# Side-chain swaps in a minibinder against an ImmA/IrrE family metallo-endopeptidase

The binder covers a mixed surface on its target, an ImmA/IrrE family metallo-endopeptidase from Bacteroidota: a largely hydrophobic helical patch, an exposed strand edge and the loops around them. The binder is a 63-residue miniprotein that meets this surface mainly with its strands.

Target sequence: MKNRLFKLFLCLFGMVYGLNAQNSVNVDGRLQPILNEFLEQCNLYHIDYHSKLFQLQGIDIVNNLPLEEHNTVLGMVSRDNSGNIDNIYISWAALLDNEILKVVAFHEFAHHFLDYKHTCNDCNEIMAETNTSYFNIARNWDEQVQQLFMTSPVYMSLQKDGSISPTHSF

Starting binder sequence: MADFERGIAEQKAKRAGDEARVMIMKDRKGDDVILILFKDPDNKATFVMVDSKGKAFTLELKI

This is the structural model for those sequences.
């Protein structure tokens, strides 16, 4: 029995379950600890993630993202008809390495929770569009996460509006 | 079938000085492919896909 068939059954039951759980997000168990770490960072930077979190239907690891002769997509978001992100998808390919998985997950979470676009095409940043520097990013994780949150659109908007002060942001 | 292509990828990972990690996935057409990850000597992640015909491609990673 293929994993796709099992995930298809989960999607069908998730539709019924979704009627009962409109206030909860379906998170793949391998992604839950990474999400928890990300949300703890949101708390440190005084970013209220709750409305964004409850907009999501799912945060999943999937085997159907593009895998082609010259490129593969390791993560992506999907949007509803209003343009709001409603699902976050991580490729099974990211499971080959836990550091890659964490960087890709933070990248997709930053799109959603921090309103990021890509910051560069190919550079040593979490929000690069293409990236071979995952191990360098992981090696400097604390600094990378600090910069990700401090320079995010959401955090900078909160400072501009006076909702938080620079002395709280660290 | 996949053992030969995997062996070639593992020798390439040895020459790059890093441990190779391997999985089987489906491409966009639904064909079985071998996906290989290794860290090259420059500490960069390299993904190689070996298609169902045994041809190897180095992949650009998008996220």
């Amino acid at each position: 029995m293929k994993n796709r068939l099992f995930k298809l059954f989960l999607c069908l039951f998730g539709m019924v379950y979704g009627l009962n759980a409109q206030n909860s997000v379906n998170v793949d168990g391998r992604l839950q600890p990474i999400l928890n770490e990300f949300l703890e960072q949101c708390n440190l930077y005084h970013i209220d993630y709750h409305s964004k979190l409850f907009q999501l239907q799912g945060i999943d690891i999937v085997n159907n993202l593009p895998l082609e002769e010259h490129n593969t997509v390791l993560g992506m978001v999907s949007r509803d008809n209003s343009g709001n992100i409603d699902n976050i998808y991580i490729s099974w390919a990211a499971l080959l390495d836990n550091e890659i998985l964490k960087v890709v997950a933070f990248h997709e979470f930053a799109h959603h929770f921090l309103d990021y676009k890509h910051t560069c095409n190919d550079c040593n940043e979490i929000m690069a569009e293409t990236n071979t520097s995952y191990f360098n990013i992981a090696r400097n994780w604390d600094e990378q996460v600090q910069q990700l949150f401090m320079t995010s659109p959401v955090y900078m908007s909160l400072q501009k509006d006076g909702s938080i002060s620079p002395t709280h942001s660290f | 079938m996949a053992d030969f292509e995997r062996g070639i990828a593992e020798q390439k990972a040895k020459r790059a000085g890093d441990e190779a990690r391997v999985m089987i996935m489906k491409d966009r057409k639904g064909d079985d492919v071998i996906l290989i990850l290794f860290k090259d000597p420059d500490n960069k992640a390299t993904f190689v896909m070996v298609d169902s015909k045994g041809k190897a491609f180095t992949l650009e990673l998008k996220i």

All structures are computational predictions, and all outcomes are calculated from their interfaces rather than measured. Each step is compared with the incumbent, the best design so far. Residues named here with numbers up to 63 belong to the binder, and those with higher numbers to the target.

## Step 1: Alanine in place of Leu61

With alanine in place of Leu61, the binder outperforms the start in silico by a wide margin. Leucine lies against the target's Leu74 and Tyr134 and forms a backbone hydrogen bond with Asn131. Alanine keeps only the Leu74 contact, while the binder's Phe47 now reaches Leu74 too. The smaller side chain may relieve crowding and let its neighbours settle. The swap is carried forward.

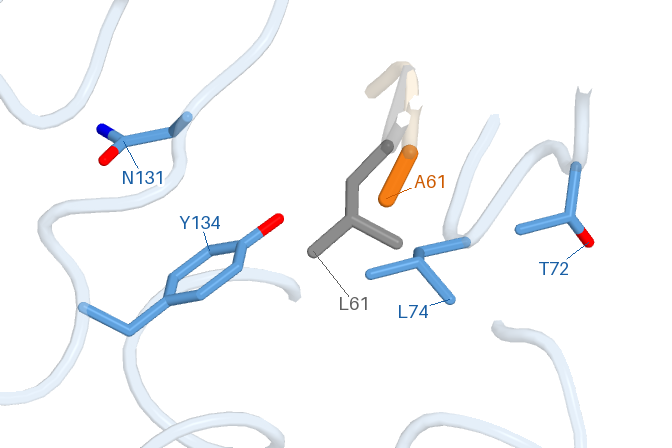
Alanine (orange) in place of Leu61 (gray), with target residues Thr72, Leu74, Asn131 and Tyr134 in blue. Only one of the repeated predictions is pictured each time, with dashes for its possible hydrogen bonds; only those that persist from model to model count as bonds in the text.

## Step 2: Lysine in place of Leu35

Lysine in place of Leu35 is predicted to be very harmful. Leucine, on the second strand, rests on the target's helical Ala93 and Leu96. The variant cannot be placed reliably, plausibly because burying a charge on this nonpolar patch is costly. Leu35 stays.

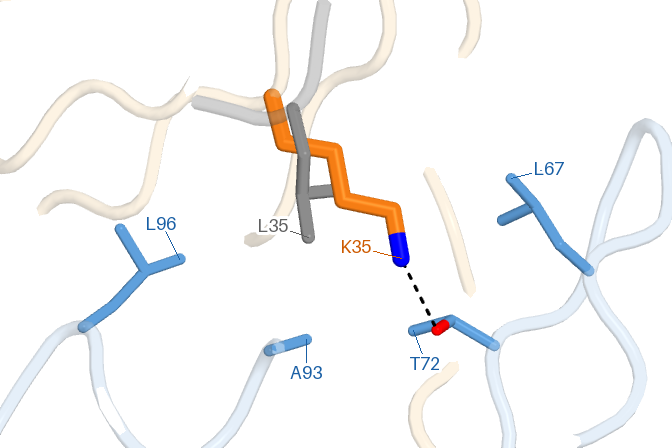
Lysine in place of Leu35, with target residues Leu67, Thr72, Ala93 and Leu96.

## Step 3: Valine in place of Asp27, aspartate in place of Phe57

Combining valine in place of Asp27 with aspartate in place of Phe57 underperforms severely in silico. Valine makes fuller contact with the target's Leu67. At position 57, ring packing against Glu69 gives way to hydrogen bonds with His70, and elsewhere the binder's Met25 and Arg28 lose contacts with Leu67. A new carboxylate near the target's Glu68 and Glu69 may be unfavorable, but the two swaps cannot be separated. Neither is kept.

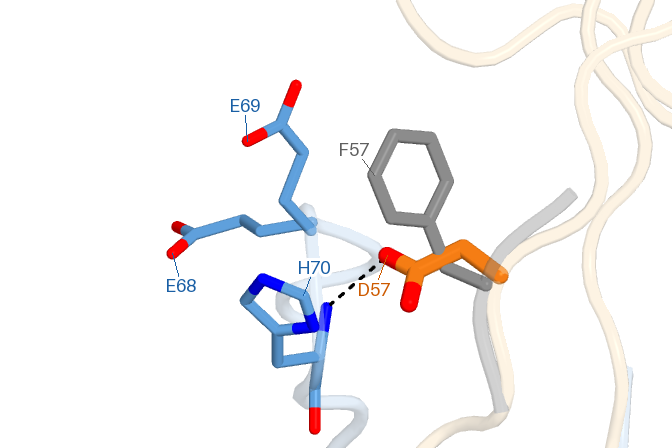
Aspartate in place of Phe57, with target residues Glu68, Glu69 and His70.

## Step 4: Leucine in place of Val33, lysine in place of Asp40

Leucine in place of Val33 and lysine in place of Asp40 are together predicted to be highly harmful, and both are dropped. No dependable model of the complex emerges. In the incumbent, Val33 only grazes the target's Leu67 and Asp40 has no consistent target partner, so the contacts do not explain the loss.

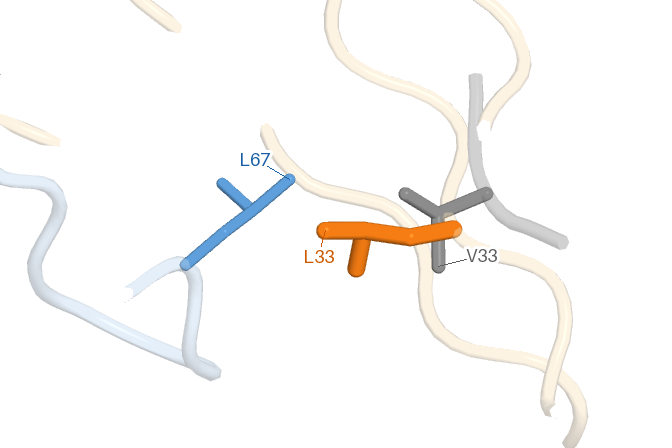
Leucine in place of Val33 near the target's Leu67, with the variant overlaid on the earlier design's pose.

## Step 5: Leucine in place of Ala45

The variant with leucine in place of Ala45 greatly underperforms the incumbent in silico. Alanine, on the third strand, touches the target's Phe135 and pairs its backbone with Thr132. With leucine the binder's placement becomes uncertain, suggesting that this close approach leaves little room. Alanine is retained.

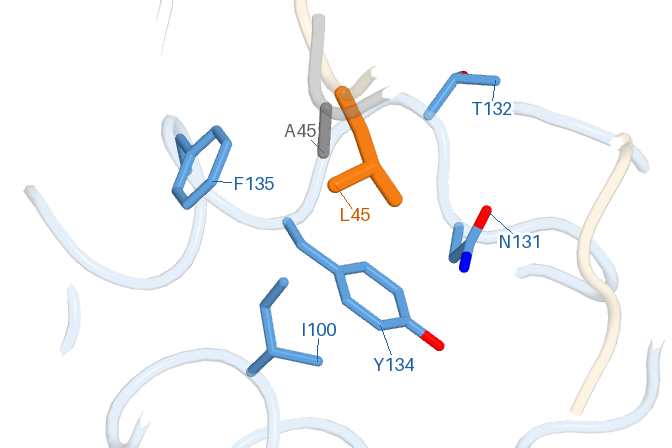
Leucine in place of Ala45, with target residues Ile100, Thr132, Tyr134 and Phe135.

## Step 6: Glutamine in place of Ile63

Glutamine in place of Ile63 is predicted to be helpful. At the binder's C-terminus, isoleucine nestles among the target's Leu74, Val104, His107 and Tyr134. Glutamine gives up the first two but adds hydrogen bonds to His107, Tyr134 and the backbone of Ile126 and Ala128. Its own backbone remains bonded to His107, His118 and Glu129. The amide appears to satisfy polar groups that a hydrocarbon cannot, and it joins the incumbent.

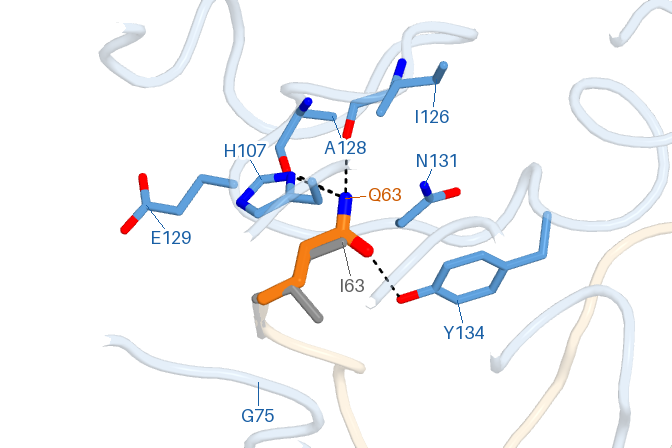
Glutamine in place of Ile63, with target residues His107, Ile126, Ala128, Glu129 and Tyr134.

## Step 7: Proline in place of Glu60

Proline in place of Glu60 underperforms in silico and is set aside. Glu60, on the fifth strand, pairs its backbone with the target's His70 and Thr72. Proline touches Asn71 but keeps only the Thr72 bond, and the binder's Leu59 also loses His70. Proline lacks an amide hydrogen, which probably accounts for the broken pairing.

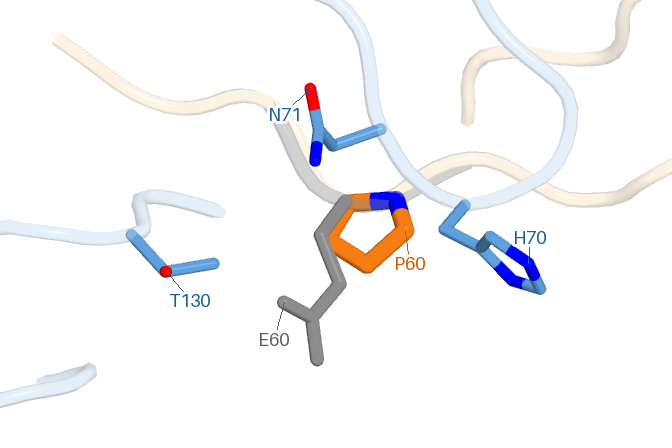
Proline in place of Glu60, with target residues His70, Asn71 and Thr130.

## Step 8: Methionine in place of Ala45

Methionine in place of Ala45 is predicted to be strongly harmful. It keeps alanine's current contacts with the target's Tyr134 and Phe135 and extends to Ile100, but the backbone bond to Thr132 disappears. Even a flexible side chain seems too bulky here, and the incumbent stands.

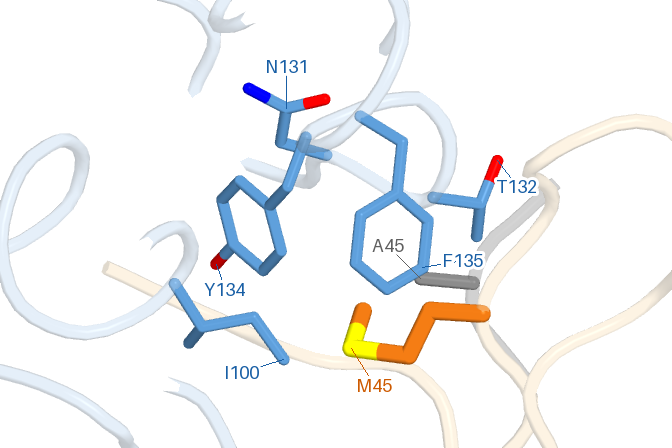
Methionine in place of Ala45, with target residues Ile100, Thr132, Tyr134 and Phe135.

## Step 9: Leucine in place of Ala45, with Gln63 present

Tried on the incumbent carrying Gln63, leucine in place of Ala45 again underperforms heavily in silico. This time it can be modelled, retaining the Thr132 bond and reaching the target's Ile100. However, the binder's Asn43 loses its hydrogen bond to Asn136, and Gln63 parts from Asn131. Extra bulk probably disturbs the surrounding fit, so added contact need not mean improvement. Ala45 remains.

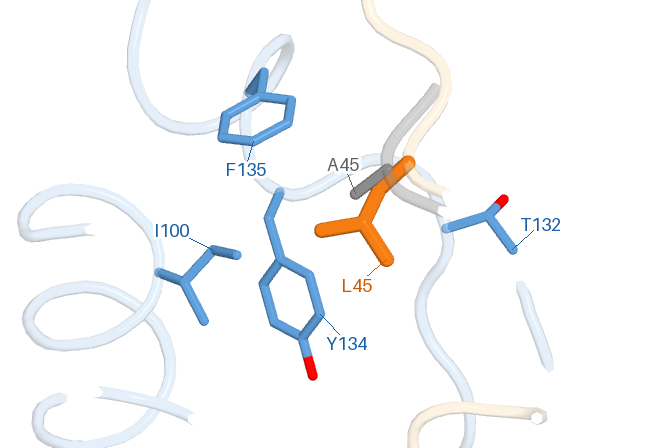
Leucine in place of Ala45, beside the target's Ile100, Thr132, Tyr134 and Phe135.

## Step 10: Asparagine in place of Met1

Asparagine in place of Met1 is predicted to be harmless, with no real gain, and is not adopted. Neither N-terminal residue engages the target consistently. The bond from the binder's Asn43 to Asn136 vanishes here too, suggesting that its loss alone does not explain the previous step.

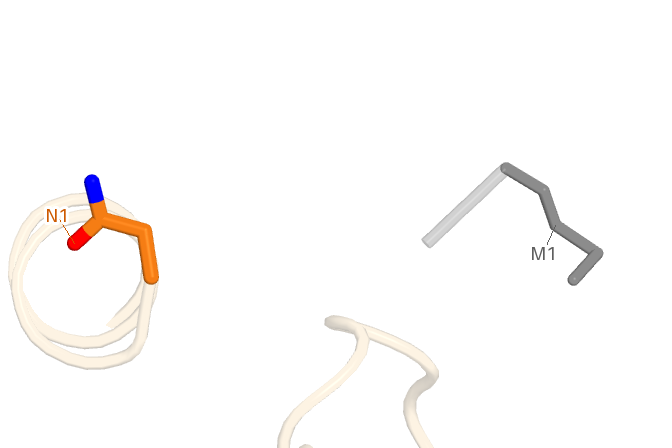
Asparagine in place of Met1, with the old binder overlaid on the new pose and no target residue near enough to draw.

## Step 11: Arginine in place of Glu60

With arginine in place of Glu60, the design roughly matches the incumbent in silico. Both backbone bonds to the target's His70 and Thr72 survive, while a hydrogen bond to Asn71 replaces contact with Thr130. Since a charge reversal is tolerated and proline is not, this position seems to work mainly through its backbone. Glu60 stays.

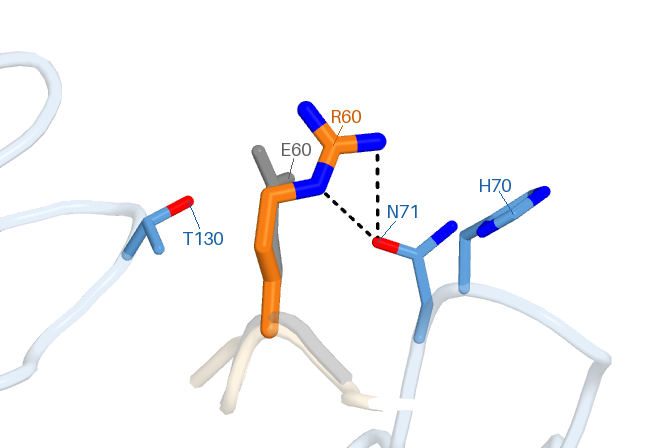
Arginine in place of Glu60, with target residues His70, Asn71 and Thr130.

## Step 12: Threonine in place of Arg28

Threonine in place of Arg28 outperforms the incumbent in silico and is carried forward. This loop position loses its salt bridge to the target's Glu68, keeps its backbone pairing with Leu67 and adds a side-chain hydrogen bond to the Leu67 backbone. The binder's Asp27 also settles against Leu67, and Met25 against Trp92. A short hydroxyl-bearing side chain may secure the loop better than a long, mobile charged one.

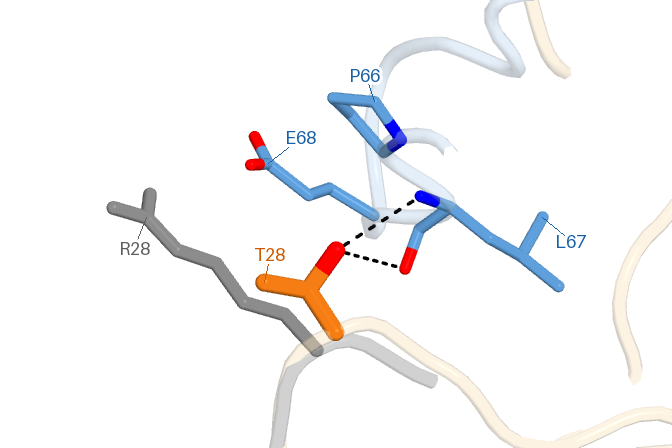
Threonine in place of Arg28, with target residues Pro66, Leu67 and Glu68.

## Step 13: Phenylalanine in place of Thr28

Phenylalanine in place of Thr28 is predicted to be harmful. Backbone pairing with the target's Leu67 persists and the ring leans on Glu68, but the side-chain hydrogen bond is gone. This supports a role for the hydroxyl, and threonine is retained.

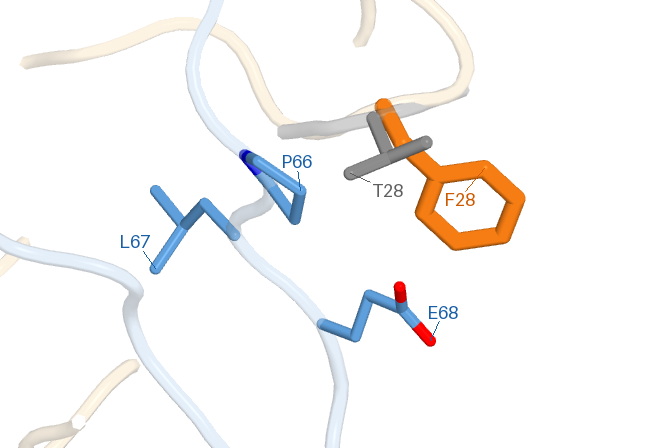
Phenylalanine in place of Thr28, with target residues Pro66, Leu67 and Glu68.

## Step 14: Leucine in place of Met49, isoleucine in place of Gln63

A design with leucine in place of Met49 and isoleucine in place of Gln63 underperforms in silico. Methionine, on the third strand, spans the target's Leu67, Glu68 and Glu69, whereas leucine reaches only Leu67. Isoleucine forfeits glutamine's side-chain hydrogen bonds. Step 6 suggests that this reversal contributes, leaving leucine's own effect unknown. Neither swap is kept.

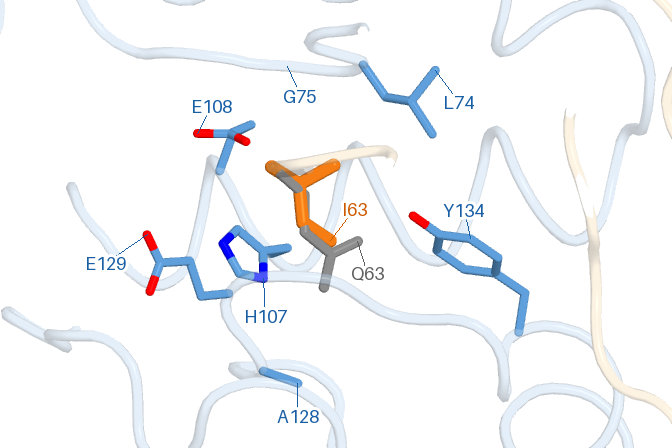
Isoleucine in place of Gln63, with target residues Leu74, His107, Ala128, Glu129 and Tyr134.

## Step 15: Tyrosine in place of Phe57, isoleucine in place of Gln63

Pairing tyrosine in place of Phe57 with isoleucine in place of Gln63 is predicted to be harmful. Tyrosine preserves ring contact with the target's Glu69 and adds a hydrogen bond to it, while isoleucine again trades polar bonds for contact with Leu74 and Val104. Any benefit from tyrosine appears too small to compensate, and the incumbent is unchanged.

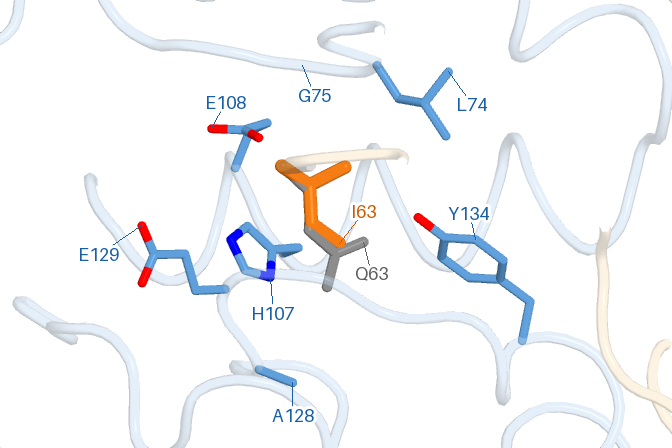
Isoleucine in place of Gln63, among the target's Leu74, His107, Ala128, Glu129 and Tyr134.

## Step 16: Phenylalanine in place of Leu37

Phenylalanine in place of Leu37 underperforms in silico. On the second strand, the ring keeps leucine's contacts with the target's Leu96 and Ile100 and adds Asp97 and Tyr134. The binder's Lys39 gains salt bridges to Asp97 and Glu99, but both it and Ala45 lose Phe135. The larger residue may disrupt packing against that target loop. Leu37 stays.

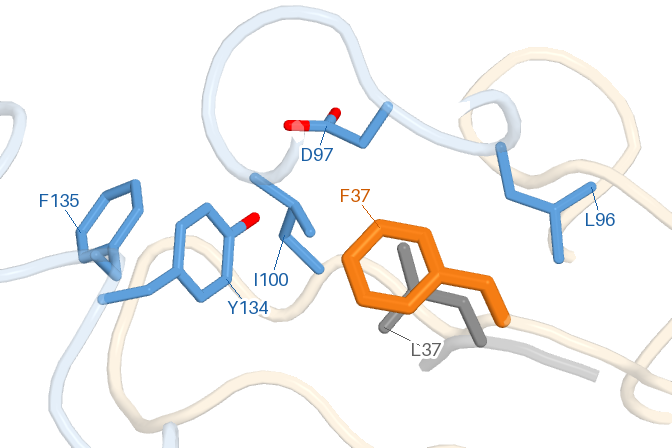
Phenylalanine in place of Leu37, with target residues Leu96, Asp97, Ile100, Tyr134 and Phe135.

## Step 17: Arginine in place of Lys39, glutamate in place of Thr58

Together, arginine in place of Lys39 and glutamate in place of Thr58 are predicted to be helpful, and both are kept. Arginine, on the second strand, maintains contact with the target's Phe135 while adding a salt bridge to Glu99. Position 58 only skims Glu69 and His70 before and after. Arginine's reach offers a plausible explanation, but neither swap is tested alone.

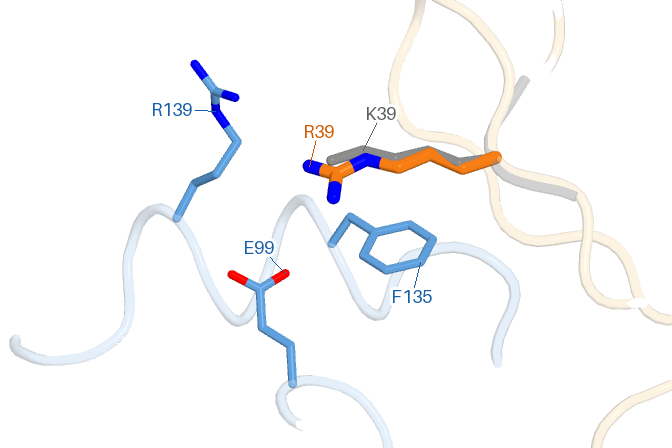
Arginine in place of Lys39, with target residues Glu99, Phe135 and Arg139.

## The combined swaps: Thr28, Arg39, Glu58, Ala61 and Gln63

The design from step 17 is the best of the series. It far outperforms the start in silico, and its interface is predicted with confidence.

Final binder sequence: MADFERGIAEQKAKRAGDEARVMIMKDTKGDDVILILFRDPDNKATFVMVDSKGKAFELEAKQ

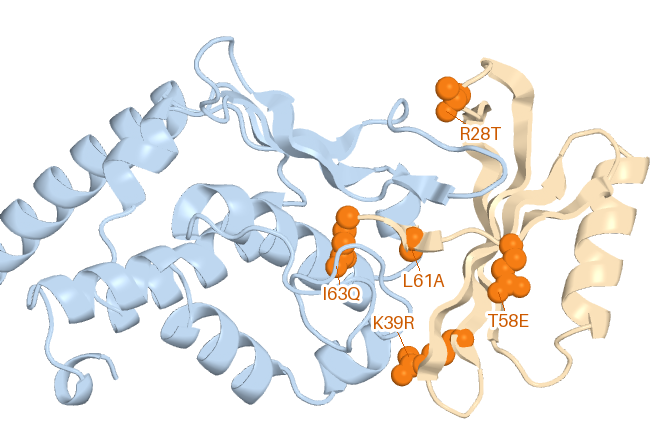
The final complex, with the target in pale blue, the binder in pale orange and side chains that differ from the start as orange spheres.

## What this target wants from a binder

The predictions favor a nonpolar face over the target's Trp92, Ala93, Leu96 and Ile100, supplied by the binder's Met23, Met25, Leu35, Leu37 and Phe47. Of these, only positions 35 and 37 are varied, and leucine is preferred to lysine at the first and to phenylalanine at the second. At the rim, the binder's Arg21 and Arg39 form modelled salt bridges with Asp97 and Glu99, though their separate contributions are untested.

Where the backbones meet, the predictions favor alanine at binder positions 45 and 61, and a residue at 60 that preserves pairing with the target's His70 and Thr72. Polar side chains do well where they can bond to the target's backbone, as threonine does at 28 and glutamine at 63. An aromatic ring at 57 is a reasonable default, although the evidence comes only from paired swaps.

The changes to avoid, on these predictions, are added bulk at 37, 45 or 61, a buried charge at 35, proline at 60, and loss of the side-chain hydrogen bonds at 28 and 63.